A binder for this site on the Co-chaperone DjlA N-terminal domain-containing protein of Sulfurovum sp. FS08-3 faces a mixed chemical problem. Aromatic and aliphatic side chains lie among charged and polar ones, across helices and a terminal loop, and any polar group that the binder covers must be compensated for the water it loses. The binder here is a nanobody of 126 residues. All structures and binding outcomes are computational estimates, and none has been measured.

Target sequence: MEQKIKKSVATILAHIIKVDKRDVAKETPLFCRLMDQDFGCDKGEAEQFLNAIMDEDYDIEEHAALVREALKDDKYTKYKVLDQLNQIICSDAINDKDYEEFLRIREILFPDDQLYCN

Starting nanobody: QVQLQESGGGLVMTGGSLRLSCAVSGRTLLIAAYAWFRQAPGKEREFVSGMNLLYLIPYSADSVKDRFTISRDKTKNTVYLQMNSLKPEDTAVYYCAARRPNPSRDVSEESDYDYWGQGTQVTVSS

Residues are numbered sequentially along each chain, without an antibody numbering scheme. In the starting model, the binder's CDR2 loop sets L54 against target N86, Y99 and F102, and Y55 against target Y79, L82 and D83, while binder L56 and I57 reach the target's C-terminal loop. From CDR3, P101, N102, P103 and R105 meet target Y99, N86, C90 and D83, respectively. Each trial modifies the current lead, the best design so far.

## Trial 1: positions 102 and 105

N102→T + R105→I in the binder's CDR3 produces predicted binding about equivalent to that of the starting design. Threonine preserves the hydrogen bond to target N86, as is reasonable for a bond made by the backbone. Isoleucine gives up the arginine's salt bridge to target D83 and finds no steady partner. Either that bridge matters little in this setting or the new side chains offset its loss. Neither substitution is kept.

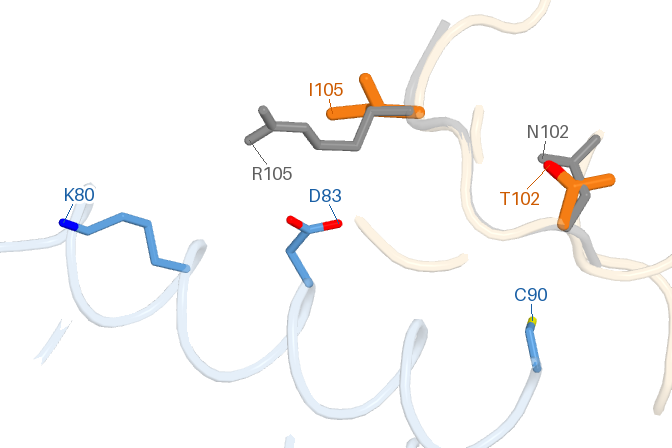
N102→T + R105→I near target K80, D83 and C90, with old side chains in gray, new ones in orange and target residues in blue. In every panel, a dashed line is a polar contact in that particular model; the description keeps to bonds found in a majority of the models.

## Trial 2: positions 54 and 103

With L54→R + P103→L, computed binding comes out far weaker than for the current lead. Binder L54 had rested against target N86, Y99 and F102, and P103 against target C90, but the variant cannot be placed reliably. Arginine may be costly to bury among aromatic rings, and removing proline may loosen CDR3. The two effects cannot be separated, and the pair is dropped.

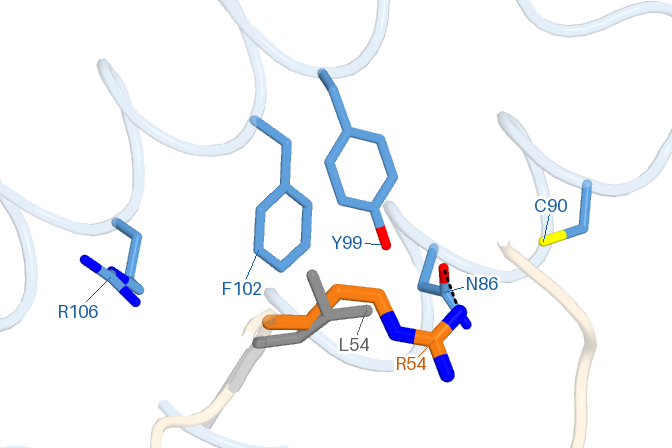
L54→R beside target N86, C90, Y99, F102 and R106.

## Trial 3: positions 54 and 55

Within the binder, L54→D + Y55→G greatly decreases predicted affinity. The original CDR2 residues together cover a helical surface that includes target Y79, L82, Y99 and F102, and without them no dependable complex emerges. Aspartate brings a charge to a largely nonpolar patch, while glycine removes an entire ring, so either could be responsible. The current lead stands.

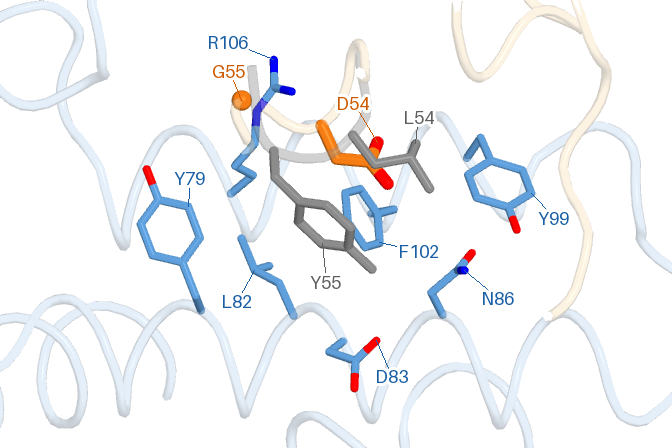
L54→D + Y55→G laid onto the earlier design's pose, with target Y79, L82, D83, N86, Y99, F102 and R106.

## Trial 4: positions 58 and 59

The P58→L + Y59→W variant's engagement with the target is predicted to intensify. At this end of CDR2, P58 only grazed target C117, and Y59 had no lasting contact. Now L58 lies against target L115 and C117 and forms main-chain hydrogen bonds with Y116 and N118, while W59 covers target N118. Unlike proline, leucine has a backbone NH to donate, which plausibly helps the two chains pair as neighbouring strands do.

Nearby, binder L56 gains a backbone bond to target Y116 and contact with D113, and binder Y55 bonds to target N86, although binder R105 loses its salt bridge. Both substitutions enter the current lead, their separate shares unknown.

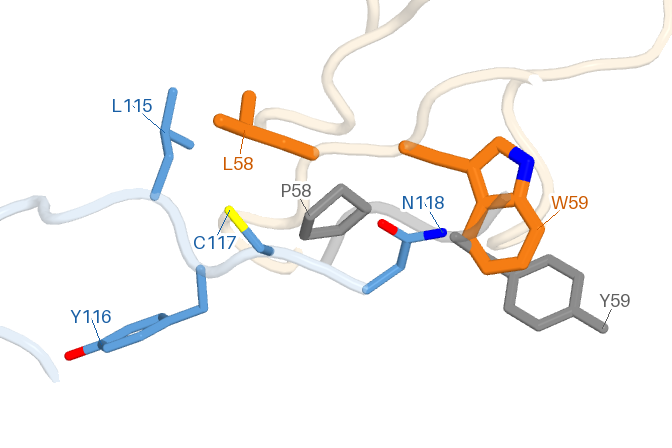
P58→L + Y59→W alongside target L115, Y116, C117 and N118.

## Trial 5: position 55

Under Y55→P, interaction with the target is expected to be strongly disfavoured. The tyrosine had spanned target Y79, L82 and D83 and hydrogen-bonded to N86, whereas the proline variant has no well-defined binding position. Proline can reproduce neither the aromatic surface nor the hydroxyl, and it may also distort CDR2. Y55 stays.

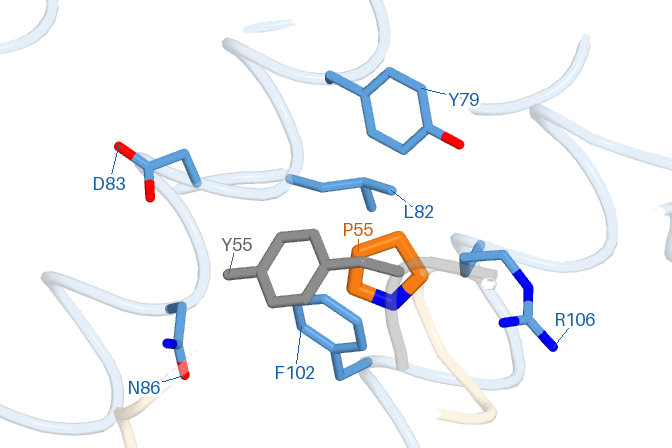
Y55→P superimposed on the earlier design's pose, among target Y79, L82, D83, N86, F102 and R106.

## Trial 6: position 57

For I57→P, predicted affinity is severely compromised. In the current lead, I57 only brushes target L115 and Y116, so lost side-chain contact hardly explains why the modelled complex becomes uncertain. A backbone effect is more plausible: binder residues 56 and 58 both bond to the target's main chain, and a proline between them could upset that alignment. The substitution is discarded.

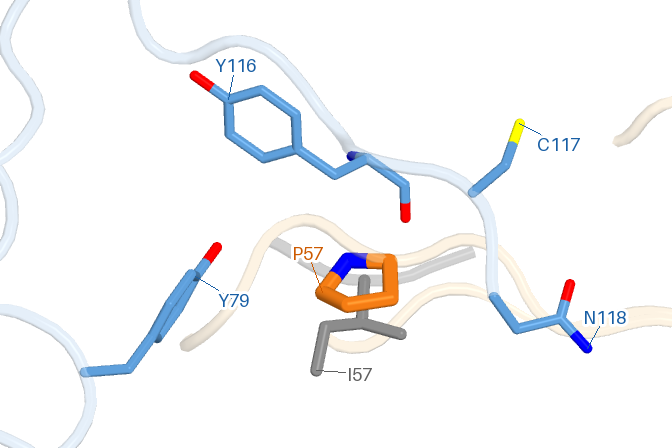
I57→P laid onto the earlier design's pose, near target Y79, Y116, C117 and N118.

## Trial 7: positions 30 and 101

Compared with the current lead, L30→Y + P101→F produces much looser predicted binding. Binder L30 in CDR1 and P101 in CDR3 converge on target Y99, and with aromatic rings at both positions no trustworthy arrangement is found. Crowding around Y99 is one possible cause, and loss of proline's restraint on the loop is another. Neither change is retained.

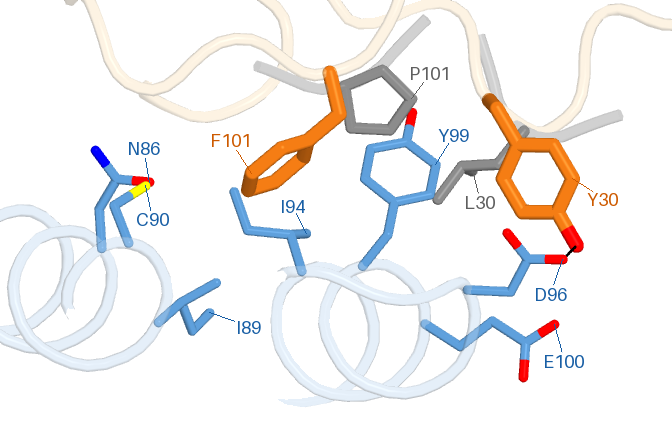
L30→Y + P101→F with target residues including N86, I94, D96 and Y99.

## Trial 8: positions 56 and 100

With L56→A + R100→D, modelled binding comes out weaker than for the current lead. Alanine keeps the backbone bond to target Y116 and contact with L115, but loses the leucine's reach to R106, D113 and Q114. In CDR3, aspartate abolishes the salt bridge from binder R100 to target D96 and makes no steady contact of its own. Either loss could account for the decline, and the current lead is unchanged.

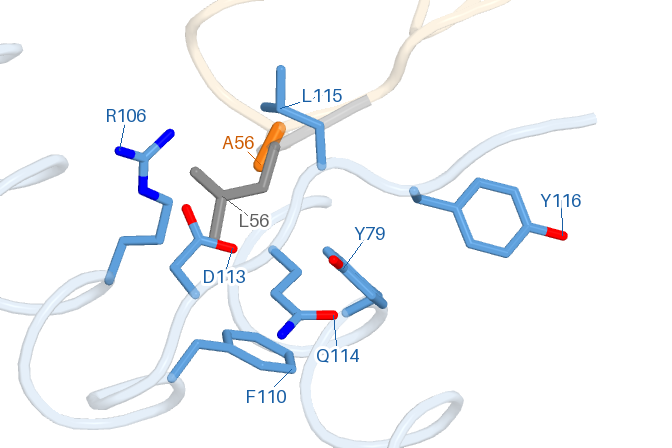
L56→A among target residues including R106, D113, Q114, L115 and Y116.

## Trial 9: position 54

The L54→P change leaves the binder's predicted affinity about where it was. Proline retains contact with target F102 and the backbone hydrogen bond to R106, but no longer reaches Y99. Elsewhere, binder L29 meets target E100, and binder L53 loses its bond to target R106. Position 54 thus appears to tolerate a compact nonpolar residue and a constrained backbone. With no clear gain, the current lead keeps leucine.

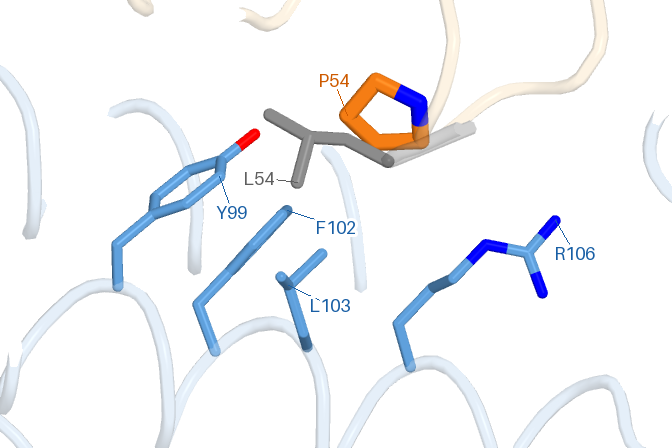
L54→P beside target Y99, F102, L103 and R106.

## Trial 10: positions 52 and 101

For the N52→D + P101→L variant, predicted engagement fades sharply. Binder N52 in CDR2 had no regular partner on the target, and P101 touched target Y99; the variant's placement is too uncertain to assign contacts. This is a second poor result on replacing P101, which suggests that its ring helps shape CDR3, although the new charge at position 52 could also interfere. Both substitutions are set aside.

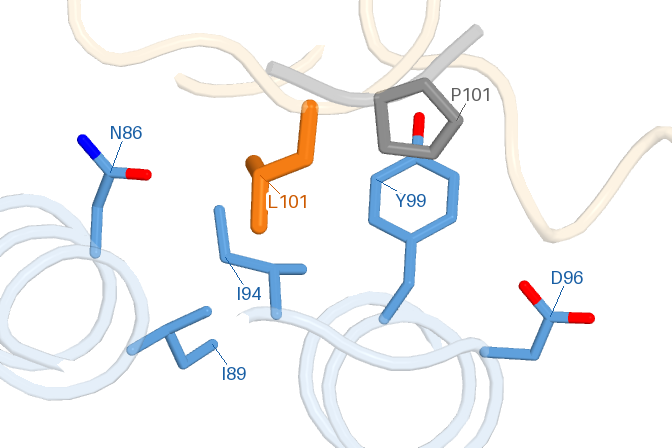
P101→L near target N86, I89, I94, D96 and Y99.

## Trial 11: positions 54 and 57

Under L54→F + I57→L, interaction with the target is predicted to be favoured. Phenylalanine maintains the contacts with target Y99 and F102 and extends to L103. Leucine at 57 settles against target Y79 and Y116, where isoleucine had only skimmed L115 and Y116. Fuller nonpolar contact at one or both positions is the likely explanation.

Binder R105 also recovers its salt bridge with target D83, binder L58 trades contact with target C117 for Y116, and binder Y55 loses its bond to target N86. This variant becomes the current lead.

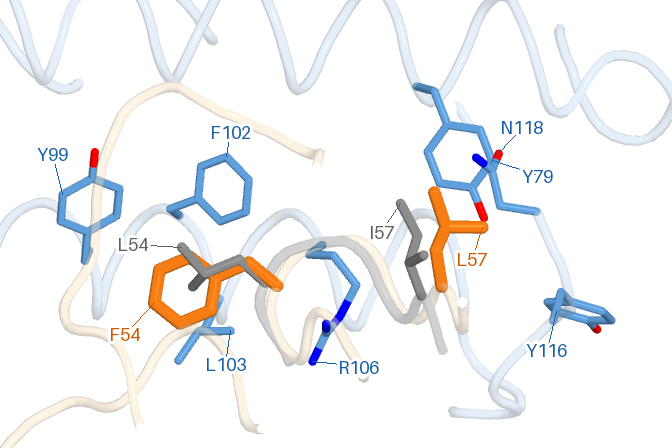
L54→F + I57→L with target residues including Y79, Y99, F102, L103 and Y116.

## Trial 12: position 57

Computed affinity for L57→S is heavily compromised. Serine forms a hydrogen bond to target N118 but abandons the rings of Y79 and Y116. Other contacts go too: binder F54 with target R106, binder Y55 with target F102, and the salt bridge from binder K74 to target D113. A small polar group apparently cannot repay the loss of nonpolar burial here, so L57 remains.

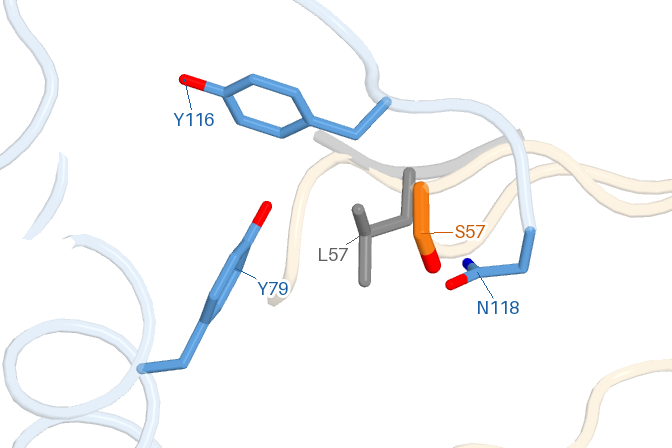
L57→S beside target Y79, Y116 and N118.

## Trial 13: position 105

R105→G in the binder produces far looser predicted binding than the current lead. The salt bridge to target D83 disappears, and binder F54, Y55 and R100 lose links to target R106, F102 and D96, respectively. New CDR1 contacts with target D96 and E100 do not make up the difference.

The bridge alone is an incomplete explanation, since trials 1 and 4 lose it without a net penalty. Glycine's flexibility may unsettle CDR3, or the present interface may depend more on the arginine. R105 is retained.

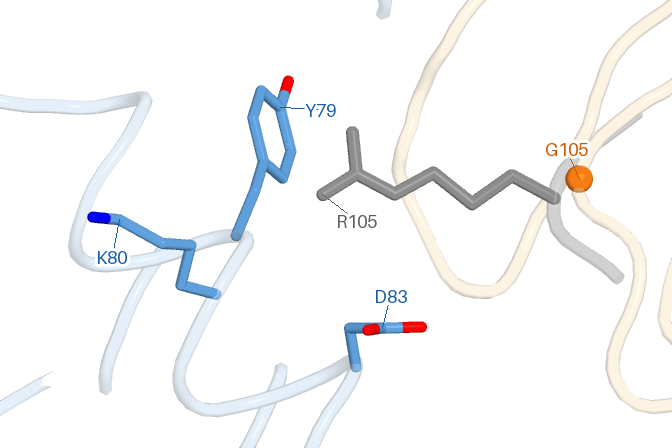
R105→G near target Y79, K80 and D83.

## Trial 14: position 56

With L56→K, predicted binding comes out stronger than for the current lead. Like leucine, lysine lies along target R106 and L115 and keeps the backbone bond to Y116, but it adds salt bridges with target E107 and D113. Its methylene chain seems to stand in for leucine while carrying a positive charge out to the acidic residues.

Binder Y55 gains contact with target N86 and a backbone bond to R106, as binder L53 and F54 lose their bonds to that arginine and binder M51 leaves target L115. K56 is carried forward.

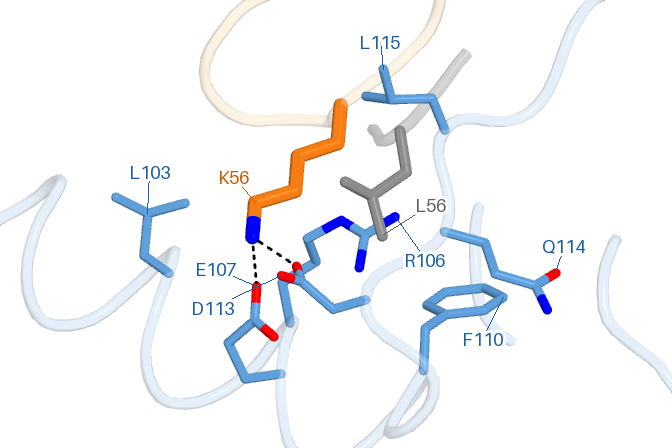
L56→K among target residues including R106, E107, D113 and L115.

## Trial 15: positions 101 and 105

Within CDR3, P101→S + R105→L greatly decreases the binder's expected affinity. P101 had nestled against target I94 and Y99, while R105 lay on target Y79 and paired with D83. The variant yields no credible bound geometry. Serine lacks proline's rigidity and nonpolar ring, and leucine cannot form a salt bridge, so both may contribute. The current lead stands.

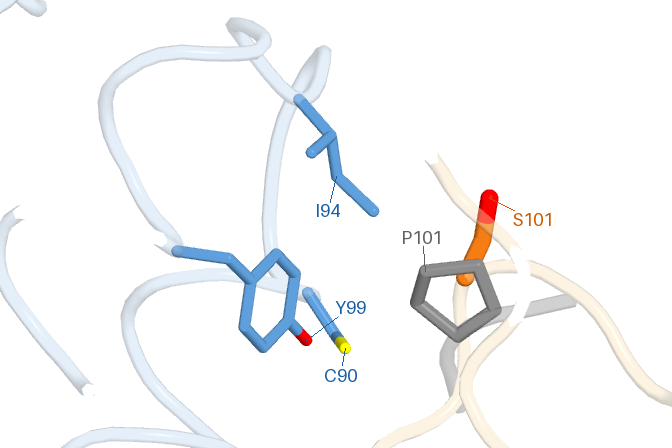
P101→S overlaid on the earlier design's pose, with target C90, I94 and Y99.

## Trial 16: positions 55 and 105

The Y55→L + R105→S variant's engagement is predicted to fall steeply. The tyrosine had touched target Y79, L82, D83, N86 and F102, with hydrogen bonds to D83 and the L82 backbone; leucine reaches only L82. Serine at 105 makes only glancing contact with target D83 in place of a salt bridge. Binder P103 also loses its bond to target N86, and binder K56 comes close to the like charge of target R106.

Despite new contacts from binder L29 and L53, the hold on the helix around target D83 appears much reduced, though neither substitution can be singled out. Both are dropped.

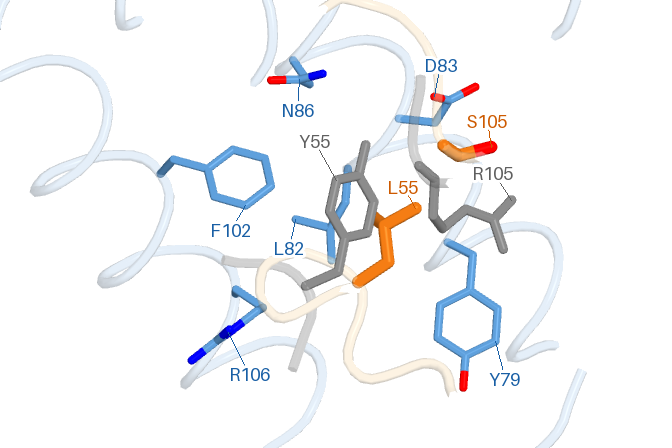
Y55→L + R105→S with target Y79, L82, D83, N86, F102 and R106.

## The resulting design

The best design overall is that of trial 14, carrying L54→F + L56→K + I57→L + P58→L + Y59→W, all in CDR2. Its predicted binding is far better than that of the starting nanobody, and its interface is modelled with confidence.

Final sequence: QVQLQESGGGLVMTGGSLRLSCAVSGRTLLIAAYAWFRQAPGKEREFVSGMNLFYKLLWSADSVKDRFTISRDKTKNTVYLQMNSLKPEDTAVYYCAARRPNPSRDVSEESDYDYWGQGTQVTVSS

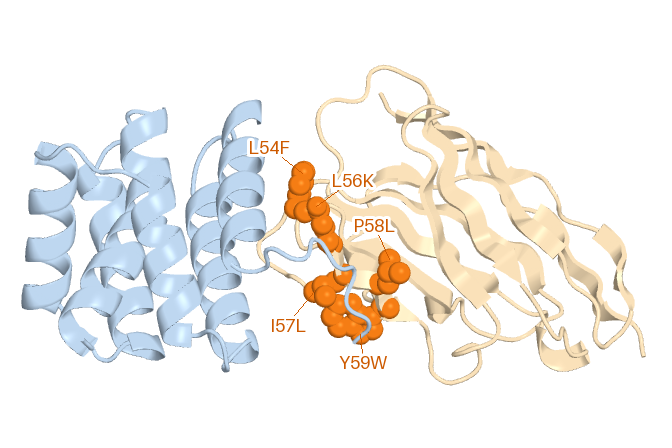
The whole final complex, with the target in pale blue, the binder in pale orange and side chains that differ from the start as orange spheres.

The predictions favour a CDR2 that covers the target's helical surface while pairing its backbone with the C-terminal loop. Binder position 54 suits a nonpolar residue, with phenylalanine reaching target Y99, F102 and L103, and position 55 suits tyrosine, which combines broad contact with hydrogen bonding. Lysine at 56 complements target E107 and D113, and leucine at 57 fits against target Y79 and Y116. Binder L58 and W59, tested only together, support the pairing along target Y116 to N118. Around this core, the favoured designs keep binder L30 and P101 against target Y99, binder P103 against target C90, and binder R105 opposite target D83.

The predictions argue most directly against proline at binder position 55 or 57, serine at 57 and glycine at 105. Charge at 54, alanine at 56 and replacement of P101 also look unfavourable, although that evidence comes only from paired substitutions.